# Tuning a minibinder against a DUF4440 protein

The target was a DUF4440 domain-containing protein from Phenylobacterium. Its binding site lay mostly on beta strands, where glycines and hydrophobic side chains mingled with positively charged residues. The starting design, an 89-residue minibinder, met this surface with its own strands and loops.

Target sequence: MMRTLFLIGLLALGEPALAAAPTRLTEPAVRDFVGRQSKAWNAGDLGRYFALFAPGATFTDQGRAKDGRVVPYGTSTLAEARAQTRRARAKSKVAETTLISRIEIAPDGRSARVVAGEQIVLTTAGRARHLCAERVQTLIATPAGLRSKGQTDTYGPCR

Starting binder: MKKTFKIIDEDNPENSFEVEVEVDPDDDMSVGVAKSKKGNSLTLFLFPDGDLMIFLSNKNGKEVTVGSSSLYSSEEEYLEEATKKIKEL

Backbone model:
């Protein structure tokens, strides 16, 4: 009876939700996060979408030429990416399908590298364009849940 | 097949770009990349219907987009806008 009361008393302190967030990333949690990114993005819910990124996140875009040369054409902060996206959505519609090809969880379980293919349909002035990107991002565990440190998209044909 | 695009700043030739795009007719888009003598970068997407998208950045990584050529009445008008934007780099 007294031992049970001691244990209950300690639990009643309920102090820190003691890393209630997952202490180790799992593949299902990573897939769920990427699914939430994709859903918010395709719905045009930019507030929900950009809330999934860490404050210091960066967004890099680059093209791969047929000879294999890659030249980055933009690296944006989170604030810049949000502003660029609002302007682009005013002129264009986008739909993306995300196909995860690789998930690499760090040995300590606190981060994951995700490689995905993005199949993109961009419609501007009534003309649909198809392009693909390889997206690489690093996810980190935070007290508020998973966050992305940003992404690098490398654009090329969908073939 | 190869196509070449020139975006020329006659007043400041070091800002100019010459970009070659290798086109495969089976691809749904083609990519060209180039650097200017000033060290700025240009990426060009060419689509099967002839539409272009040009992206510019300075050597510090600041992006300036020209947008889609489908928003312009001609390719010539679009490339003239690209020329104005390379002066902003």
């Amino acid at each position: 009876m007294m031992r049970t009361l001691f244990l209950i008393g300690l639990l009643a302190l309920g102090e820190p939700a003691l890393a209630a967030a997952p202490t180790r990333l799992t593949e299902p949690a990573v897939r769920d996060f990427v699914g939430r990114q994709s859903k918010a993005w395709n719905a045009g819910d930019l507030g929900r979408y950009f809330a999934l990124f860490a404050p210091g996140a960066t967004f890099t875009d680059q093209g791969r030429a047929k000879d294999g040369r890659v030249v980055p054409y933009g690296t944006s902060t989170l604030a810049e990416a949000r502003a660029q996206t609002r302007r682009a959505r005013a002129k264009s519609k986008v739909a993306e399908t995300t196909l995860i090809s690789r998930i690499e969880i760090a040995p300590d379980g606190r981060s994951a590298r995700v490689v995905a293919g993005e199949q993109i349909v961009l419609t501007t002035a009534g003309r649909a364009r198809h392009l693909c990107a390889e997206r690489v991002q690093t996810l980190i565990a935070t007290p508020a849940g998973l966050r992305s440190k940003g992404q690098t998209d490398t654009y090329g044909p969908c073939r | 097949m190869k196509k070449t695009f020139k975006i020329i700043d006659e007043d400041n030739p070091e800002n100019s770009f010459e970009v070659e795009v290798e086109v495969d007719p089976d691809d749904d888009m083609s990519v060209g990349v180039a650097k200017s003598k000033k060290g700025n970068s240009l990426t060009l997407f060419l689509f099967p219907d002839g539409d272009l998208m040009i992206f510019l950045s300075n050597k510090n990584g600041k992006e300036v987009t020209v947008g889609s050529s489908s928003l312009y009445s001609s390719e010539e008008e679009y490339l003239e806008e690209a020329t104005k934007k390379i002066k902003e780099l």

All structures and binding effects here were inferred by computation, not observed in experiments. In each trial, a script mutated the baseline, meaning the best binder so far, and the variant was compared with it.

## Trial 1: D28P and V33N

With D28P and V33N, predicted binding was much weaker. The binder's Asp28, in a loop, had hydrogen-bonded to the backbone of target Cys158, while Val33, on strand 3, had rested against target Arg69 and Val71.

The variant could not be placed reliably on the target, so its contacts were unknown. Proline cannot reproduce aspartate's side-chain hydrogen bond, and asparagine is a polar substitute for valine, so either could have hurt. The starting design remained the baseline.

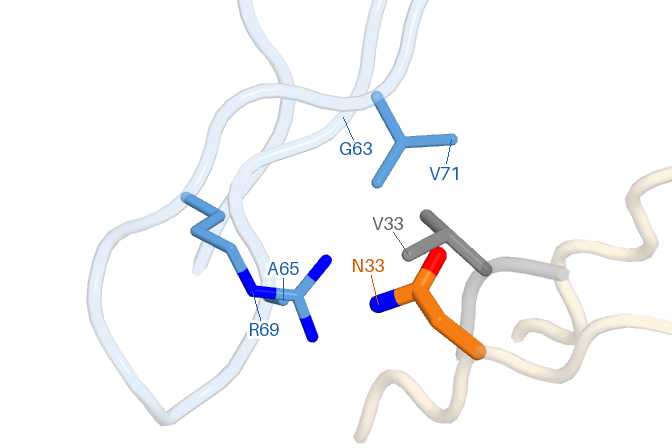
V33N near target Arg69 and Val71, with the old side chain in gray, the new one in orange and target residues in blue. Only one of the repeated predictions is pictured each time, with dashes for its possible hydrogen bonds; some don't hold up in repeat predictions, and the text doesn't count them.

## Trial 2: D27V and S68Q

The loop mutations D27V and S68Q weakened predicted binding and were dropped. Binder Val27 still touched target Pro157 but lacked aspartate's salt bridge to Arg159. At binder position 68, the hydrogen bond moved from target Arg129 to Thr124. Packing also slipped at binder Met29 and Met53, so the missing charge pair was only one possible cause.

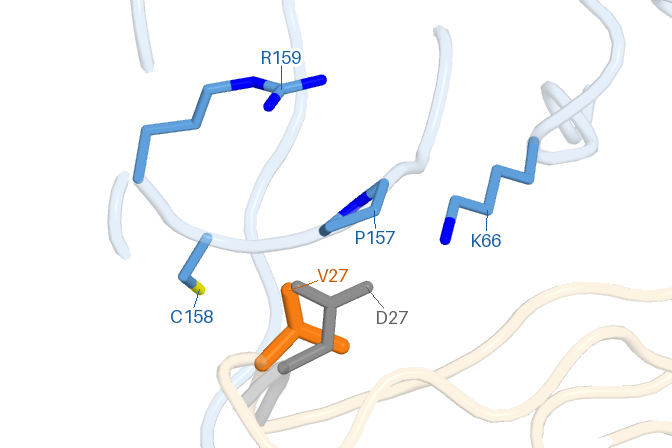
D27V beside target Lys66, Pro157 and Arg159.

## Trial 3: E22D and E63I

E22D and E63I made predicted binding much stronger. On binder strand 2, Asp22 touched target Lys66 just as glutamate had. On strand 6, Glu63 had lain against target Tyr73 and Gly74, with its negative charge close to that of target Asp61. The uncharged Ile63 kept the Gly74 contact.

Relief of that repulsion was the likeliest explanation, although neither mutation was tested alone. Both entered the baseline.

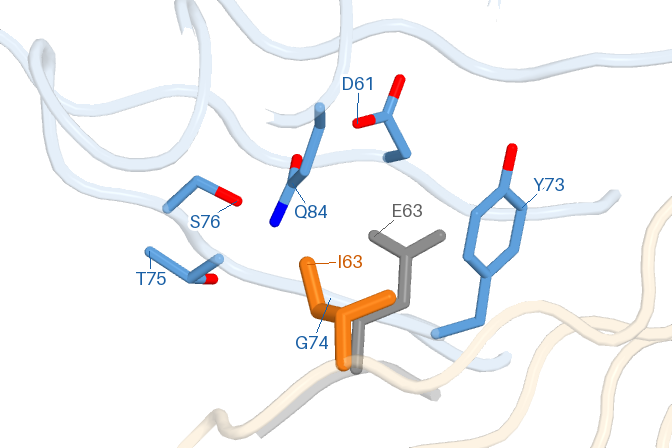
E63I with target Asp61, Tyr73 and Gly74.

## Trial 4: M29V, T43V and S70H

After M29V, T43V and S70H, predicted binding was stronger, and all three were carried forward. Binder Val29 preserved methionine's contacts with target Leu131, Gly156 and Pro157. On strand 4, Thr43 had touched only target Tyr73, whereas Val43 also reached Gly63 and Val71. Binder position 70 traded a hydrogen bond to target Arg129 for packing against Arg127.

Elsewhere, binder Val33 broadened its contacts and Ser41 gained a hydrogen bond to the backbone of target Pro72, while binder Val31 and Ser68 lost some packing. Swapping threonine's hydroxyl for a methyl plausibly suited this nonpolar patch, but the gain belonged to the trio.

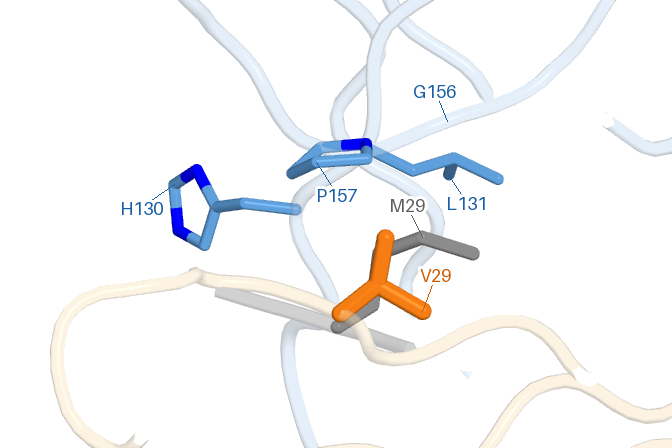
M29V against target Leu131, Gly156 and Pro157.

## Trial 5: D22Q, D28L and F55T

Combining D22Q, D28L and F55T gave far weaker predicted binding, so the baseline stood. Binder Gln22 still touched target Lys66. Leu28 retained contact with target His130 and Cys158 and added Arg159, now bonding to Cys158 backbone to backbone.

On binder strand 5, Thr55 still met target Tyr73, but it offered much less surface than a phenylalanine ring. That may have loosened the fit, as a backbone hydrogen bond between binder Gly61 and target Thr75 also vanished.

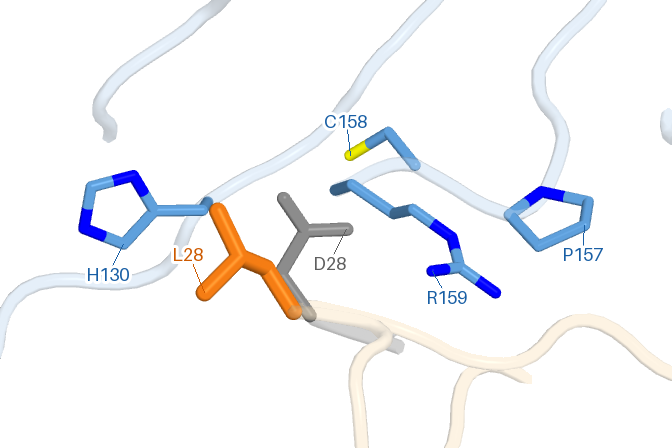
D28L near target His130, Cys158 and Arg159.

## Trial 6: V43L, F55I and I63H

V43L, F55I and I63H sharply weakened predicted binding, and none was kept. Binder Leu43 touched target Gly63 but lost Val71 and Tyr73, and Ile55 made no lasting contact. His63 met target Gln84 in place of Gly74, and binder Gly61 again lost its backbone bond.

Positions 43 and 55 both stayed hydrophobic yet lost touch with target Tyr73, suggesting that shape mattered as well as greasiness.

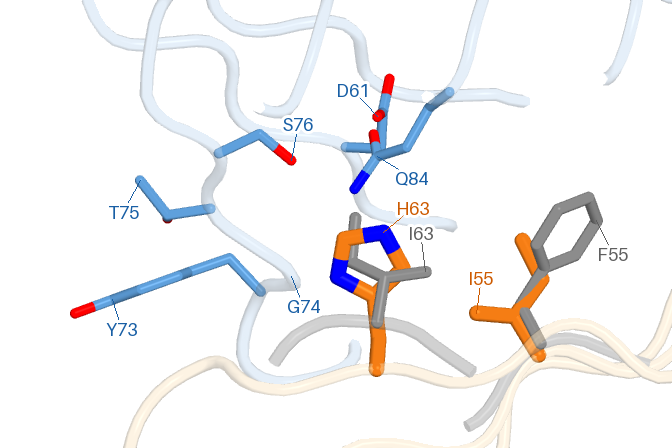
I63H and F55I with target Tyr73, Gly74 and Gln84.

## Trial 7: D22N, D49L and M53G

D22N, D49L and M53G left predicted binding about the same, and the baseline was retained. Binder Asn22 stayed against target Lys66, while Gly53, on strand 5, gave up methionine's contact with target Leu122.

In a binder loop, Leu49 replaced a salt bridge to target Arg127 with simple packing. Binder Asp51 picked up a bridge to that same arginine, which may have compensated.

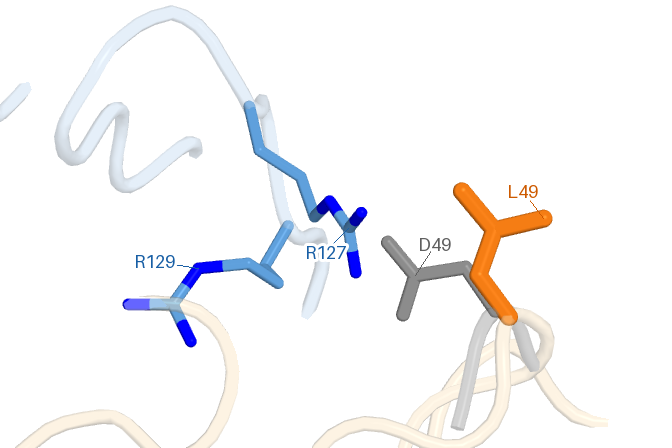
D49L beside target Arg127 and Arg129.

## Trial 8: D22Q, K35I and S57Y

The variant carrying D22Q, K35I and S57Y had weaker predicted binding and was set aside. Binder Gln22 kept its contact with target Lys66. On strand 3, Ile35 settled against target Val71, which lysine had only grazed. On strand 5, Tyr57 added target Gly74 to serine's contact with Tyr73.

However, binder Gly61 lost its bond to target Thr75, and binder Leu71 left target Thr124. The bulky tyrosine may have nudged the backbones apart.

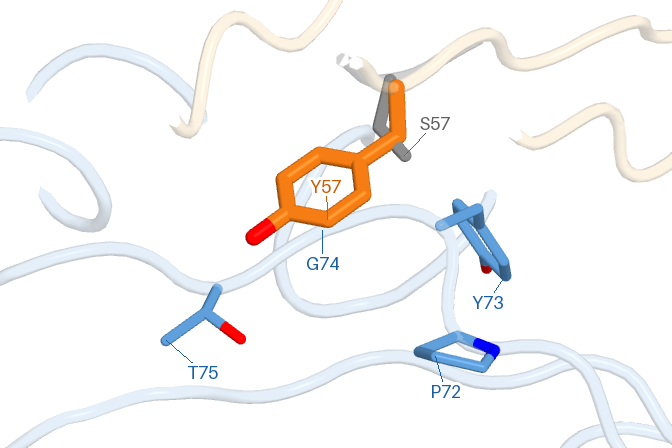
S57Y next to target Tyr73 and Gly74.

## Trial 9: V31G, F45G and F47L

With V31G, F45G and F47L, predicted binding became far weaker, and the baseline held. Binder Val31, on strand 3, had covered target Gly63 and Arg64. On strand 4, Phe45 had contacted target Tyr73, Leu131 and Tyr155, and Phe47 had leaned on target Arg129.

No trustworthy arrangement of the complex emerged. The glycines removed central hydrophobic surface and may also have destabilized the binder's sheet.

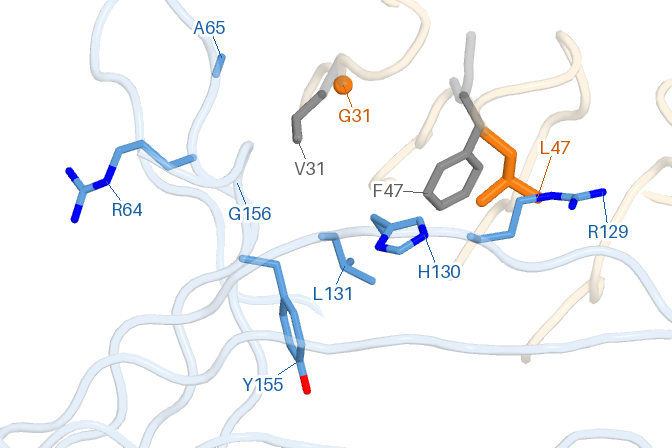
V31G and F47L, overlaid on the baseline's pose, near target Arg64, Arg129 and Leu131.

## Trial 10: V29M and V33P

V29M and V33P greatly weakened predicted binding and were discarded. Binder Met29 touched the same target residues as valine. Pro33 kept target Ala65 and Val71 but lost Gly63 and Arg69, including the backbone hydrogen bond to the latter.

Proline has no backbone NH and fits poorly in strands, making it the likelier culprit. Binder Asp27 also lost the salt bridge it made to target Lys66 in the baseline.

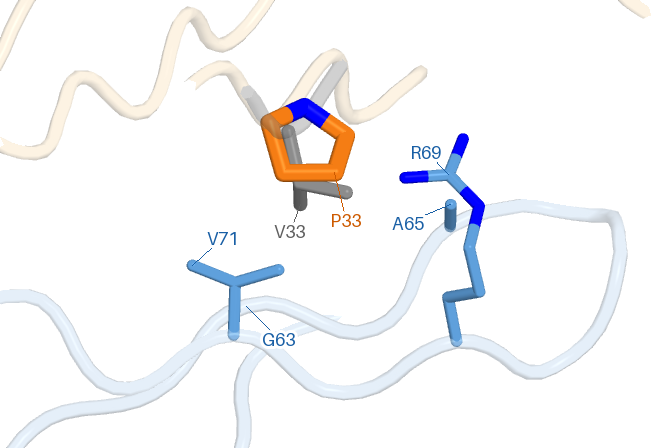
V33P among target Gly63, Ala65, Arg69 and Val71.

## Trial 11: D22L, D24Y and L71S

Introducing D22L, D24Y and L71S made little difference to predicted binding, so they were not adopted. Binder Leu22 and Tyr24 both touched target Lys66, though Asp24's salt bridge was gone. Binder Ser71 lost leucine's contact with target Thr124. These loop interactions seemed dispensable, perhaps partly because binder Asp27 still paired with the lysine.

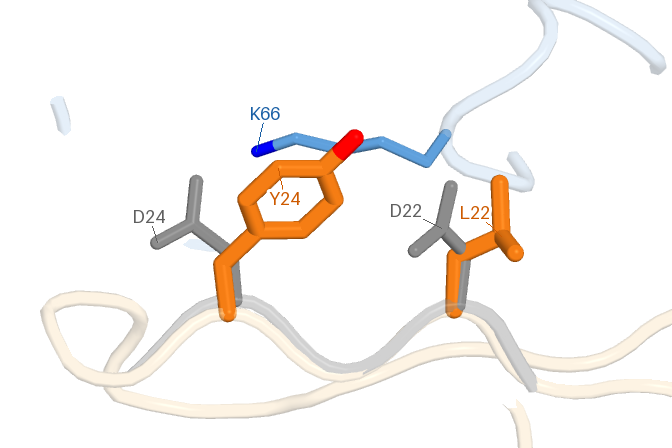
D24Y and D22L around target Lys66.

## Trial 12: D27E and D51N

After D27E and D51N, predicted binding was essentially unchanged, and the baseline stayed. Binder Glu27 preserved both the salt bridge to target Lys66 and the contact with Pro157. On strand 5, Asn51 still touched target Arg129 without a charge pair, and binder His70 left target Arg127. Neither lost interaction appeared essential.

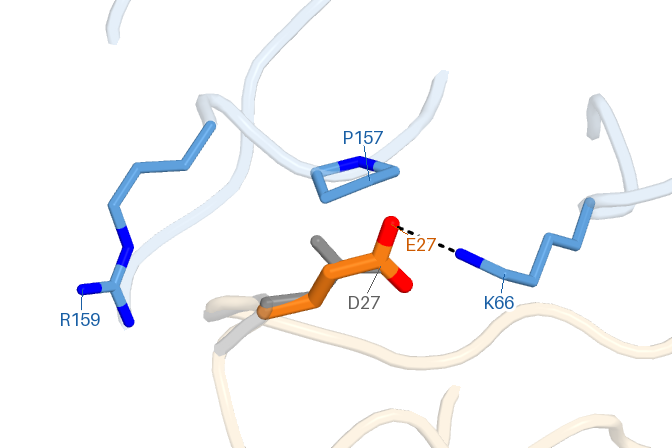
D27E near target Lys66 and Pro157.

## Trial 13: D24R, D27P and D28P

D24R, D27P and D28P produced much weaker predicted binding and were rejected. This binder loop lost its salt bridges to target Lys66, and Arg24 put a positive charge beside that lysine. Pro28 still touched target His130 and Cys158 but made no hydrogen bond, while binder Val29 came away from target Gly156 and Pro157. Repulsion and a reshaped loop may both have contributed.

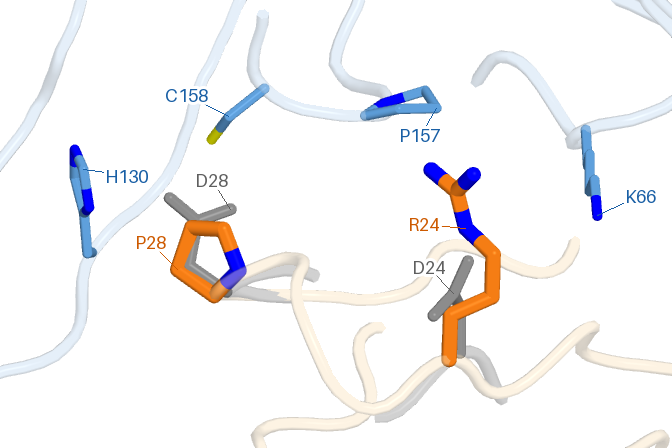
D28P and D24R with target Lys66, His130 and Cys158.

## Trial 14: V31I, S41G and F55H

For V31I, S41G and F55H, predicted binding was far weaker, leaving the baseline in place. The larger binder Ile31 additionally reached target Tyr155 and Gly156, while binder Val29 lost Gly156. Gly41, on strand 4, lacked serine's hydrogen bond to target Pro72.

Binder His55 offered target Tyr73 a more polar ring, and binder Gly61 lost its backbone bond. The missing hydrogen bonds may have outweighed any added packing.

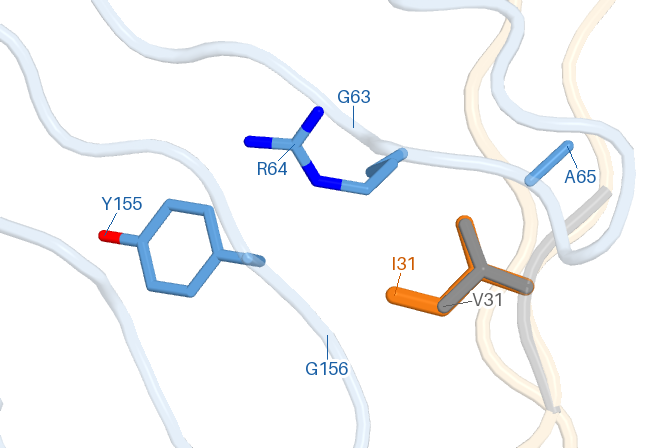
V31I between target Gly63, Arg64, Tyr155 and Gly156.

## Trial 15: K35A, F47M and F55L

K35A, F47M and F55L also made predicted binding much weaker and were not kept. Binder Ala35 lost a glancing contact with target Val71, Met47 reached target Leu131 as well as Arg129, and Leu55 remained against target Tyr73.

Those local changes did not explain so large a drop. Replacing the rings may have shifted the binder, since its Asp28 lost the hydrogen bond to target Cys158 and its Val29 left target Gly156 and Pro157.

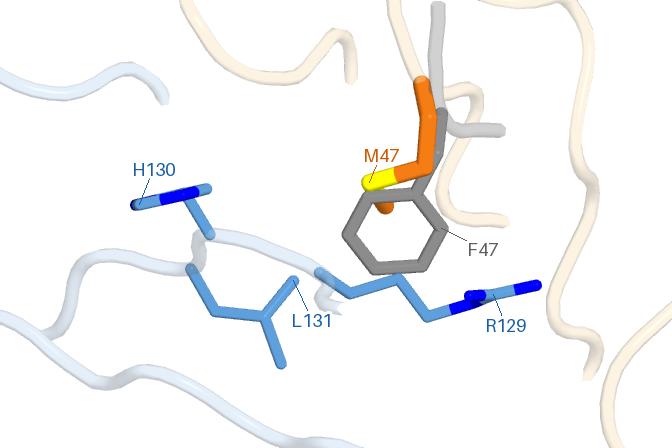
F47M beside target Arg129 and Leu131.

## The final design

The best design came from trial 4 and carried E22D, M29V, T43V, E63I and S70H. Its predicted binding was much stronger than that of the starting design, and its interface was modelled with confidence.

Final binder: MKKTFKIIDEDNPENSFEVEVDVDPDDDVSVGVAKSKKGNSLVLFLFPDGDLMIFLSNKNGKIVTVGSSHLYSSEEEYLEEATKKIKEL

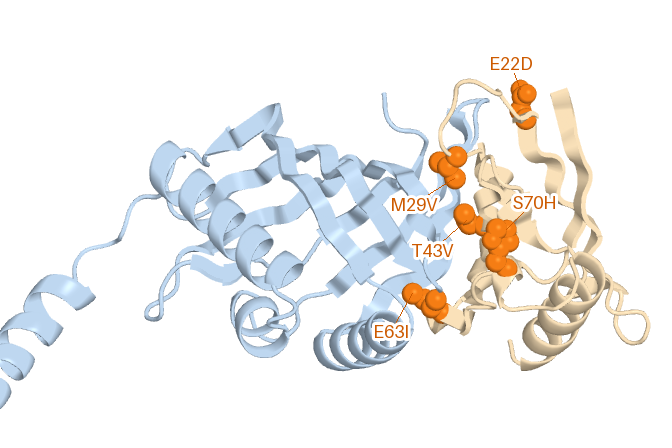
The final complex, with the target in pale blue, the binder in pale orange and side chains that differ from the start as orange spheres.

## What this target wants from a binder

The predictions favored a closely fitted hydrophobic face: valines at binder positions 29, 31, 33 and 43, Phe45 and Phe55 against target Tyr73, and Phe47 against target Arg129. Every variant replacing Phe55 fared much worse, although mutations always came in groups, so individual roles remained inferences.

They also favored uncharged Ile63 near target Asp61, an acidic residue at binder position 27 for target Lys66, and hydrogen bonds from binder Asp28, Ser41 and Gly61 to the target's backbone. Binder positions 22, 49, 51, 53 and 71 appeared more forgiving.

The changes to avoid, by these predictions, were prolines in the contact loop or strand 3, glycines in place of central hydrophobic residues, like charges beside target Asp61 or Lys66, and extra bulk that came at the cost of backbone pairing.